The target was the DUF488 domain-containing protein from Auritidibacter ignavus.

Target sequence: MLHSDHGVVGLGYQGLSLDEYVSRVVDAGADIVVDVRLNAISRKPGFSKTRLSAALGHAGVQYEHFRMLGNPKDNRQGFWNPDSFEGVQSRRHFANLLRQDEPWQAVRLIADLARERKVVLLCFEACEEHCHRSIILKSVQELLEGASVISC

Starting binder sequence: NEAEEGLSPRERENLRSARRILRRLGADGLSGLSRRDRRAWLELFAVFDAEYIYVIVRKILRRRRVRSAAELAREVRRTGEQLSDDDEDFFEED

Every structure and effect on binding described here was computed, and none was measured.

## Variant 1

D49E/Y52D/D86Q was predicted to bind worse than the starting minibinder, the initial reference. The binder's loop residue D49 had hydrogen-bonded to target R43, G46 and S48, its Y52 in helix 3 had rested against target S42 and R43, and its loop residue D86 had formed a salt bridge with target R76. With all three altered, the binder could not be placed reliably, and no single swap could be blamed.

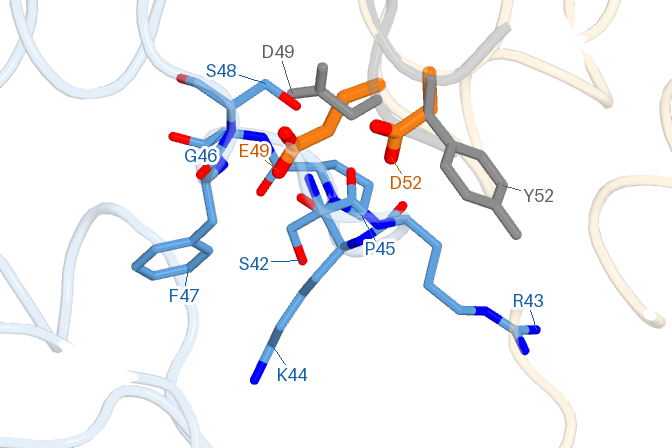
D49E and Y52D beside target residues S42 to S48, with the variant laid onto the reference pose, old side chains in gray, new ones in orange and target residues in blue. These views use one predicted model apiece and draw its polar contacts as dashes; a bond that most other predictions lack is treated as absent in the text.

## Variant 2

R10N/F48I was expected to hurt badly, and it gave no dependable binding mode. The binder's R10, in helix 1, had sat near the like charge of target R51, so removing it should have been harmless electrostatically. Suspicion fell more on losing loop residue F48, whose flat ring had lain against target R43.

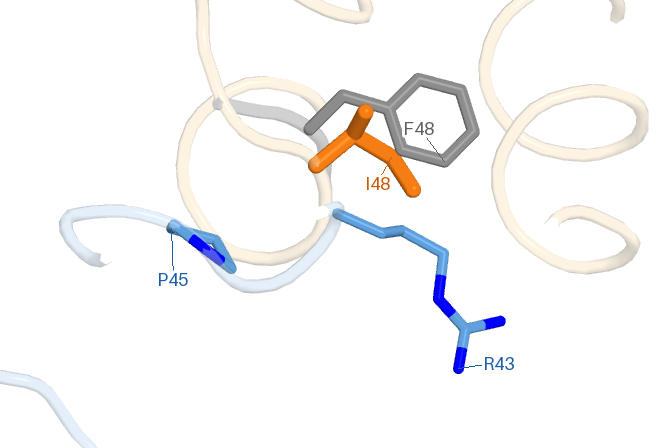
F48I with target R43 and P45.

## Variant 3

L25N/Y52F was predicted to bind better and became the reference. Binder position 25, in helix 1, had no stable contact with the target before or after, while F52 lay against target S42 and R43 just as tyrosine had. The hydroxyl thus seemed dispensable, but the contacts did not explain the gain.

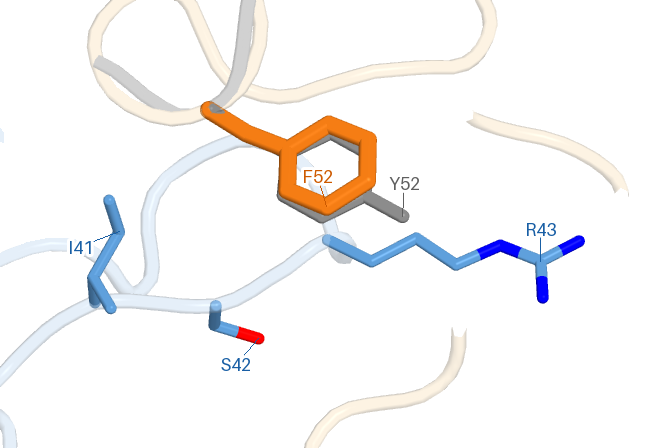
Y52F with target I41, S42 and R43.

## Variant 4

R10F/V47E/R65E made no appreciable difference to predicted binding, and the reference stood. Binder positions 10 and 65 had no lasting target contacts in either design. Position 47, in helix 2, only grazed target R43 and P45 as either valine or glutamate, so it probably had room for a charge.

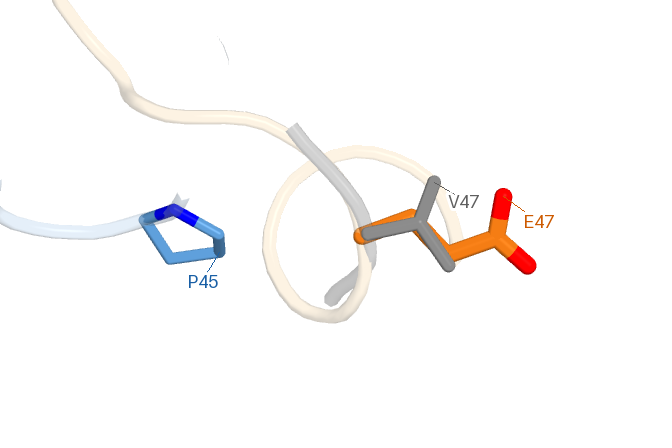
V47E with target P45.

## Variant 5

With R10M/D49N/F52V, predicted binding was far worse and the binder's placement became uncertain. Asparagine kept the size of the binder's D49 but replaced an acceptor oxygen with a donor group, a likely mismatch with the target backbone at G46 and F47. Valine removed the ring that had covered target S42 and R43. Either loss could have mattered more than the swap at 10, which had no stable contact to lose.

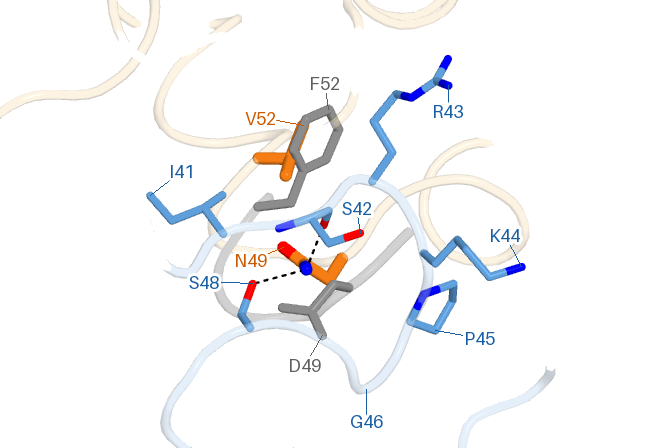
D49N and F52V with target I41 to G46 and S48.

## Variant 6

A3E/D86P was expected to hurt. Binder position 3 stayed clear of the target, but proline at 86 gave up the salt bridge to target R76 and merely brushed target R43. The pose shifted: the binder's G80 gained a backbone hydrogen bond to target R43, while its D85 lost hydrogen bonds to target Y13 and S42. The missing charge and a stiffer loop were both plausible causes.

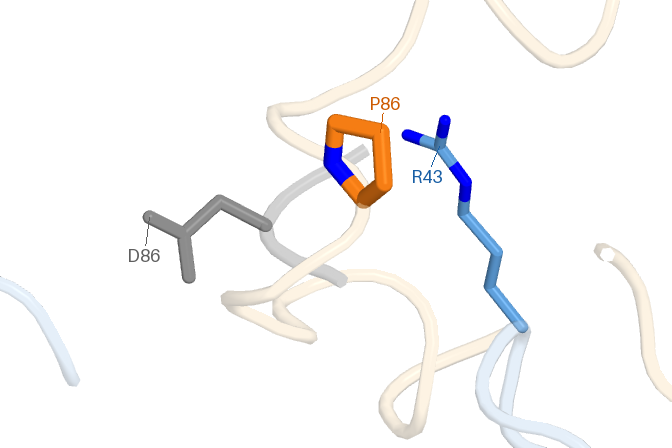
D86P with target R43, the old binder laid onto the new pose.

## Variant 7

A46T/E51L/F52D was predicted to bind much worse, with no credible pose. The binder's A46 had only skimmed target P45, but its E51, in helix 3, had hydrogen-bonded to the target backbone at K49 and T50 and to the T50 side chain. A leucine side chain cannot make such bonds, and aspartate at 52 was probably too small and polar to replace the ring.

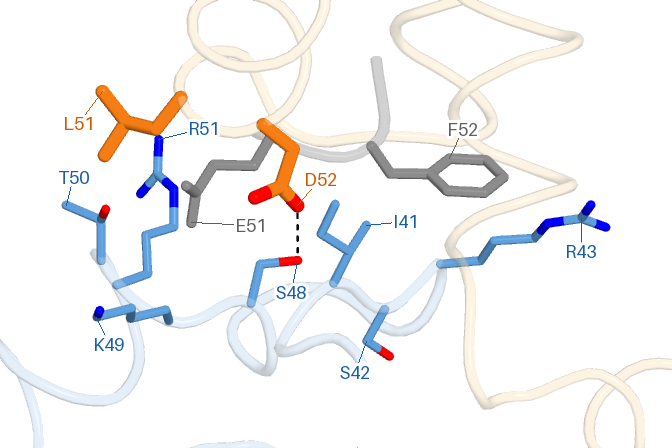
E51L and F52D with target I41 to R43 and S48 to R51.

## Variant 8

Predicted binding worsened with F52Y/E88R. The restored tyrosine kept the same target neighbors, S42 and R43. In the binder's C-terminal loop, E88 had touched target L38 and paired with target R76, whereas arginine lay against target R76 and W80 with no salt bridge. The binder's D85 also traded its bonds to target Y13 and S42 for a salt bridge to R43. Placing two arginines together may have been costly, though the returning hydroxyl could have contributed.

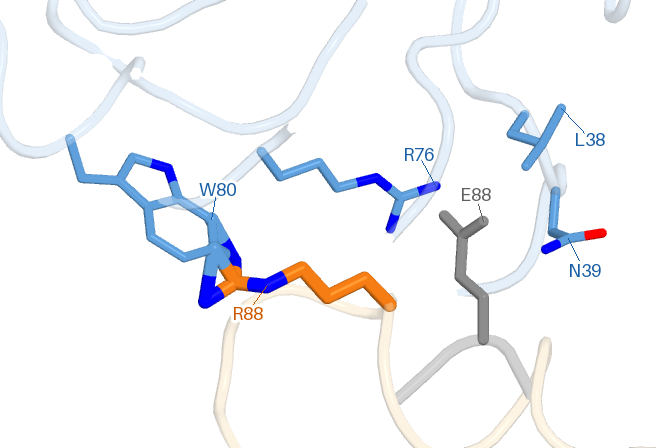
E88R with target L38, N39, R76 and W80.

## Variant 9

F45V/F52I/E81K was expected to hurt severely, and no convincing complex emerged. The binder's F45 and E81 had been only marginally in contact with target P45 and R43, respectively. The clearest loss was the ring at 52, which suggested that a branched hydrophobic side chain was a poor substitute against target S42 and R43.

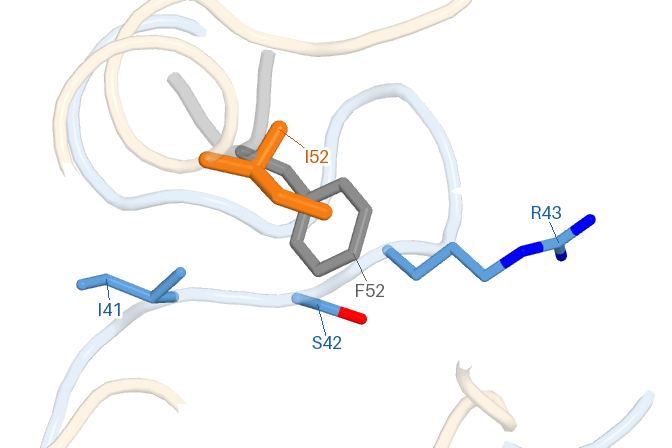
F52I with target I41, S42 and R43.

## Variant 10

D49E/F52L was predicted to bind worse, in a shifted pose. The longer E49 still bonded to target G46 and S48 and reached target R51 for a salt bridge, but lost the backbone pairing with target R43 and the contact with P45. L52 touched target I41 and R43 rather than S42 and R43, and the binder's D85 let go of target Y13 and S42. Even these conservative swaps appeared to disturb a close fit.

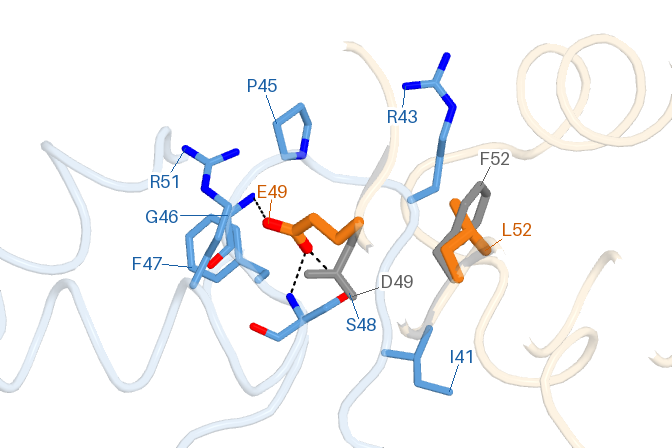
D49E and F52L with target I41, R43, P45 to S48 and R51, the old binder laid onto the new pose.

## Variant 11

For F48M/D49P the prediction was far worse binding, without a trustworthy pose. Methionine took away the binder's ring beside target R43. Proline has neither a carboxylate nor a backbone NH, so it probably could not sustain the hydrogen bonds that D49 had made along the target loop.

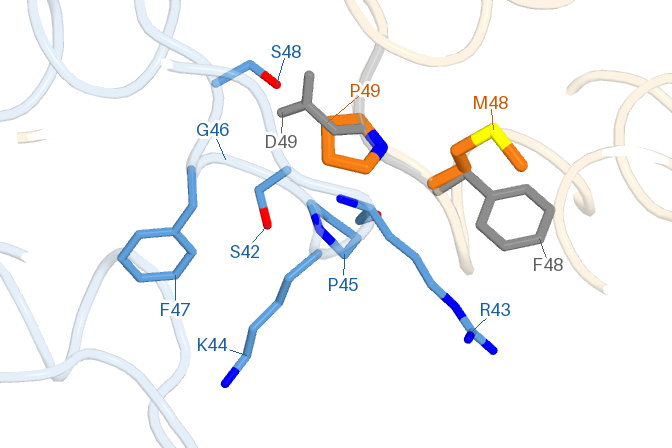
F48M and D49P with target S42 to S48, the variant laid onto the reference pose.

## Variant 12

R10S/D49N was expected to hurt greatly and again left the pose unresolved. The binder's R10 had no stable target contact and had been replaced without penalty in variant 4. That pointed to D49N, and suggested that the bonds to target G46, F47 and S48 needed a carboxylate rather than an amide of the same size.

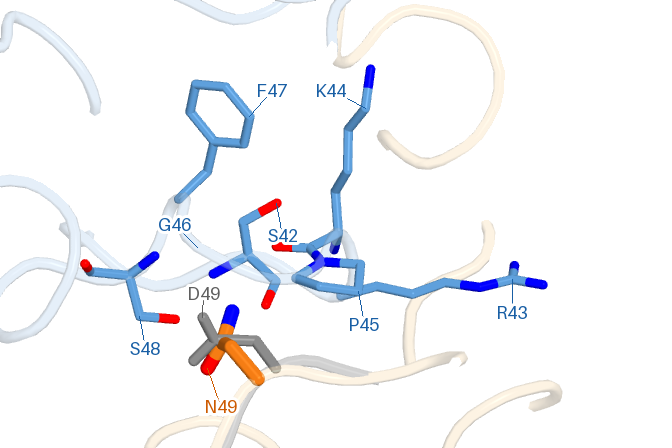
D49N with target S42 to S48, the variant laid onto the reference pose.

## Variant 13

D49M/E88Y was predicted to bind far worse, and the binder found no reliable position. Methionine could not reproduce the side-chain hydrogen bonds of D49, and tyrosine removed the salt bridge from binder E88 to target R76. Earlier results cast suspicion on position 49, leaving the tyrosine's own effect unknown.

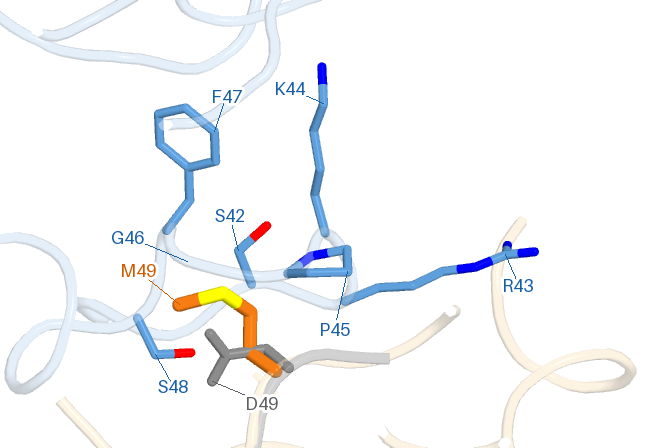
D49M with target S42 to S48, the variant laid onto the reference pose.

## Variant 14

E88I/F91Y was expected neither to help nor to hurt, so the reference was kept. I88 left target L38 and R76 and settled against target I41, while binder position 91 lost its own contact with I41. One hydrophobic contact may have replaced another, and the salt bridge from 88 seemed expendable.

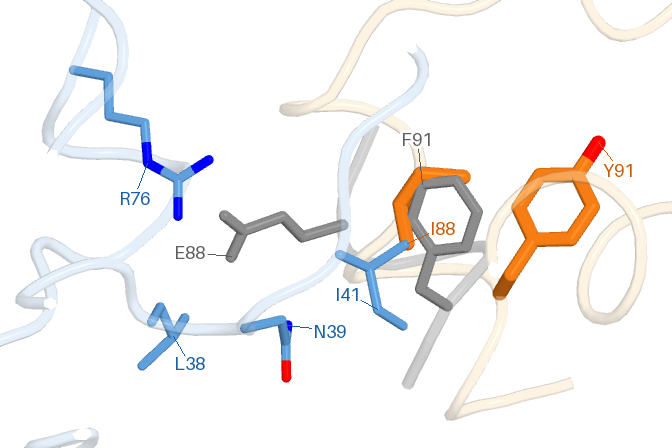
E88I and F91Y with target L38, N39, I41 and R76.

## Variant 15

V47T/F52Q brought a large drop in predicted binding and no well-defined pose. Binder position 47 was peripheral and had already accepted glutamate. The likelier cause was glutamine at 52, which offered target S42 and R43 a flexible polar chain in place of a broad aromatic face.

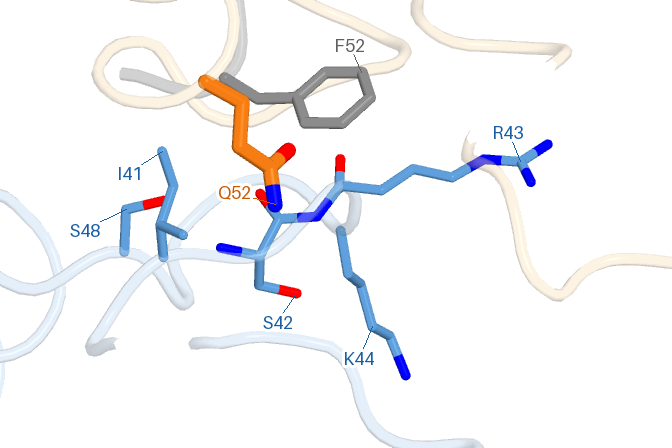
F52Q with target I41 to K44 and S48, the variant laid onto the reference pose.

## Variant 16

D85F/D87L was expected to hurt. The binder's D85 had hydrogen-bonded to target Y13, S42 and the R43 backbone, and its D87 had formed a salt bridge with target K73. F85 found target F124 instead, while L87 made no lasting contact. One aromatic contact apparently could not repay the loss of two acids facing this polar, basic surface.

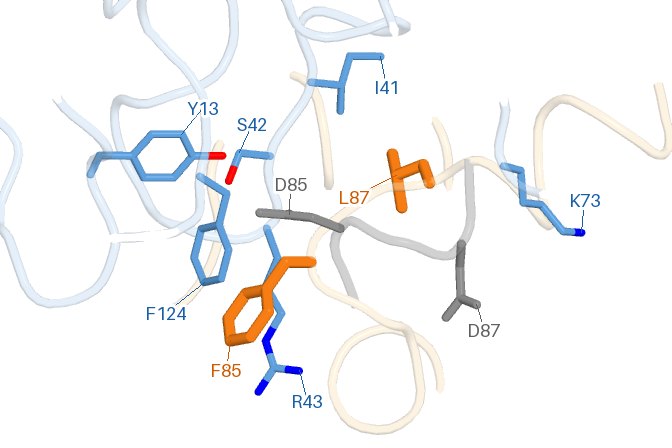
D85F and D87L with target Y13, I41 to R43, K73 and F124.

## Variant 17

V47I/E88Y was predicted to bind far better and took over as the reference. I47 only brushed target P45, while Y88 left target L38 and R76 to lie against target F124. The binder's D49 gained a salt bridge to target R51 and a bond to the S48 backbone, and its E51 reached target I41. Meanwhile D49 lost its backbone pairing with target R43, and binder D85 its bonds to target Y13 and S42.

The new aromatic contact was a plausible source of the gain, though neither swap was tested alone. E88Y had also been present in variant 13, where losing D49 presumably overwhelmed any benefit.

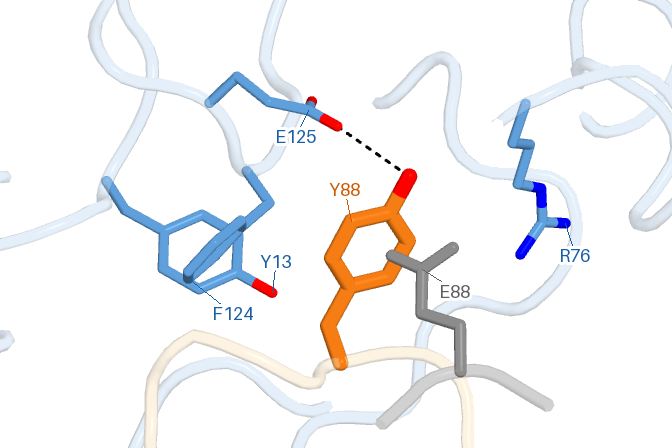
E88Y with target Y13, R76, F124 and E125, the old binder laid onto the new pose.

## Variant 18

L83Q/D87E/F90Y, all in the binder's C-terminal loop, was expected to help and was carried forward. Q83 kept the backbone hydrogen bond to target R43. D87 had no stable contact in the reference, but the longer E87 lay against target R37 and L38, bonded to the backbone of L38 and N39, and formed a salt bridge with target R76. Y90 took up a contact with target I41 as binder F91 and E51 lost theirs.

The binder's D49 regained its backbone pairing with target R43 and released R51, while its D85 made backbone bonds to target Y13 and S42. Glutamate's extra reach offered the most direct explanation, although the swaps were not separated.

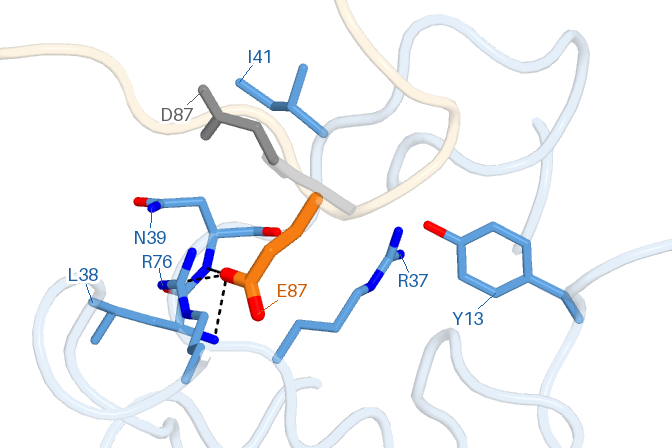
D87E with target Y13, R37 to N39, I41 and R76, the old binder laid onto the new pose.

## The final design

Variant 18 was the best overall, carrying L25N/V47I/Y52F/L83Q/D87E/E88Y/F90Y. It was predicted to bind far better than the starting design, with a confidently modelled interface.

Final binder sequence: NEAEEGLSPRERENLRSARRILRRNGADGLSGLSRRDRRAWLELFAIFDAEFIYVIVRKILRRRRVRSAAELAREVRRTGEQQSDDEYDYFEED

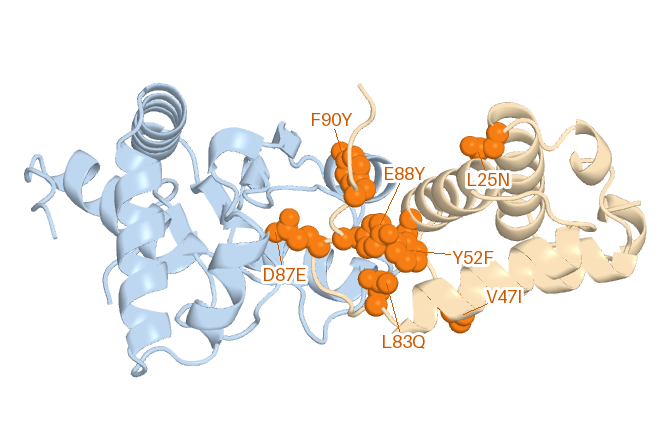
The final complex, with the target in pale blue, the binder in pale orange and side chains that differ from the start as orange spheres.

## What the predictions favor

The predictions favored a binder that gripped the target's I41 to T50 stretch with short-range hydrogen bonds and aromatic rings. Binder position 49 wanted aspartate, bonding to target G46, F47 and S48, and position 52 wanted a ring against target I41 to R43, with phenylalanine in the best designs. Every variant that replaced D49 or made 52 nonaromatic fared worse. Binder F48 beside target R43 and E51 at target K49 and T50 also looked worth keeping, on thinner evidence.

The binder's C-terminal loop was more adaptable and favored acids mixed with aromatics. In the final model, its D85 paired with target R43, and its E87 and D89 with target R76. Its Y88 had moved from target F124 to join Y90 against target I41, so the ring's exact partner was not fixed.

The swaps to avoid were probably proline at binder position 49 or 86, arginine at 88 near target R76, and hydrophobic replacements for the acids at 51, 85 and 87. All were tested alongside other swaps, so these preferences remain inferences from predicted complexes.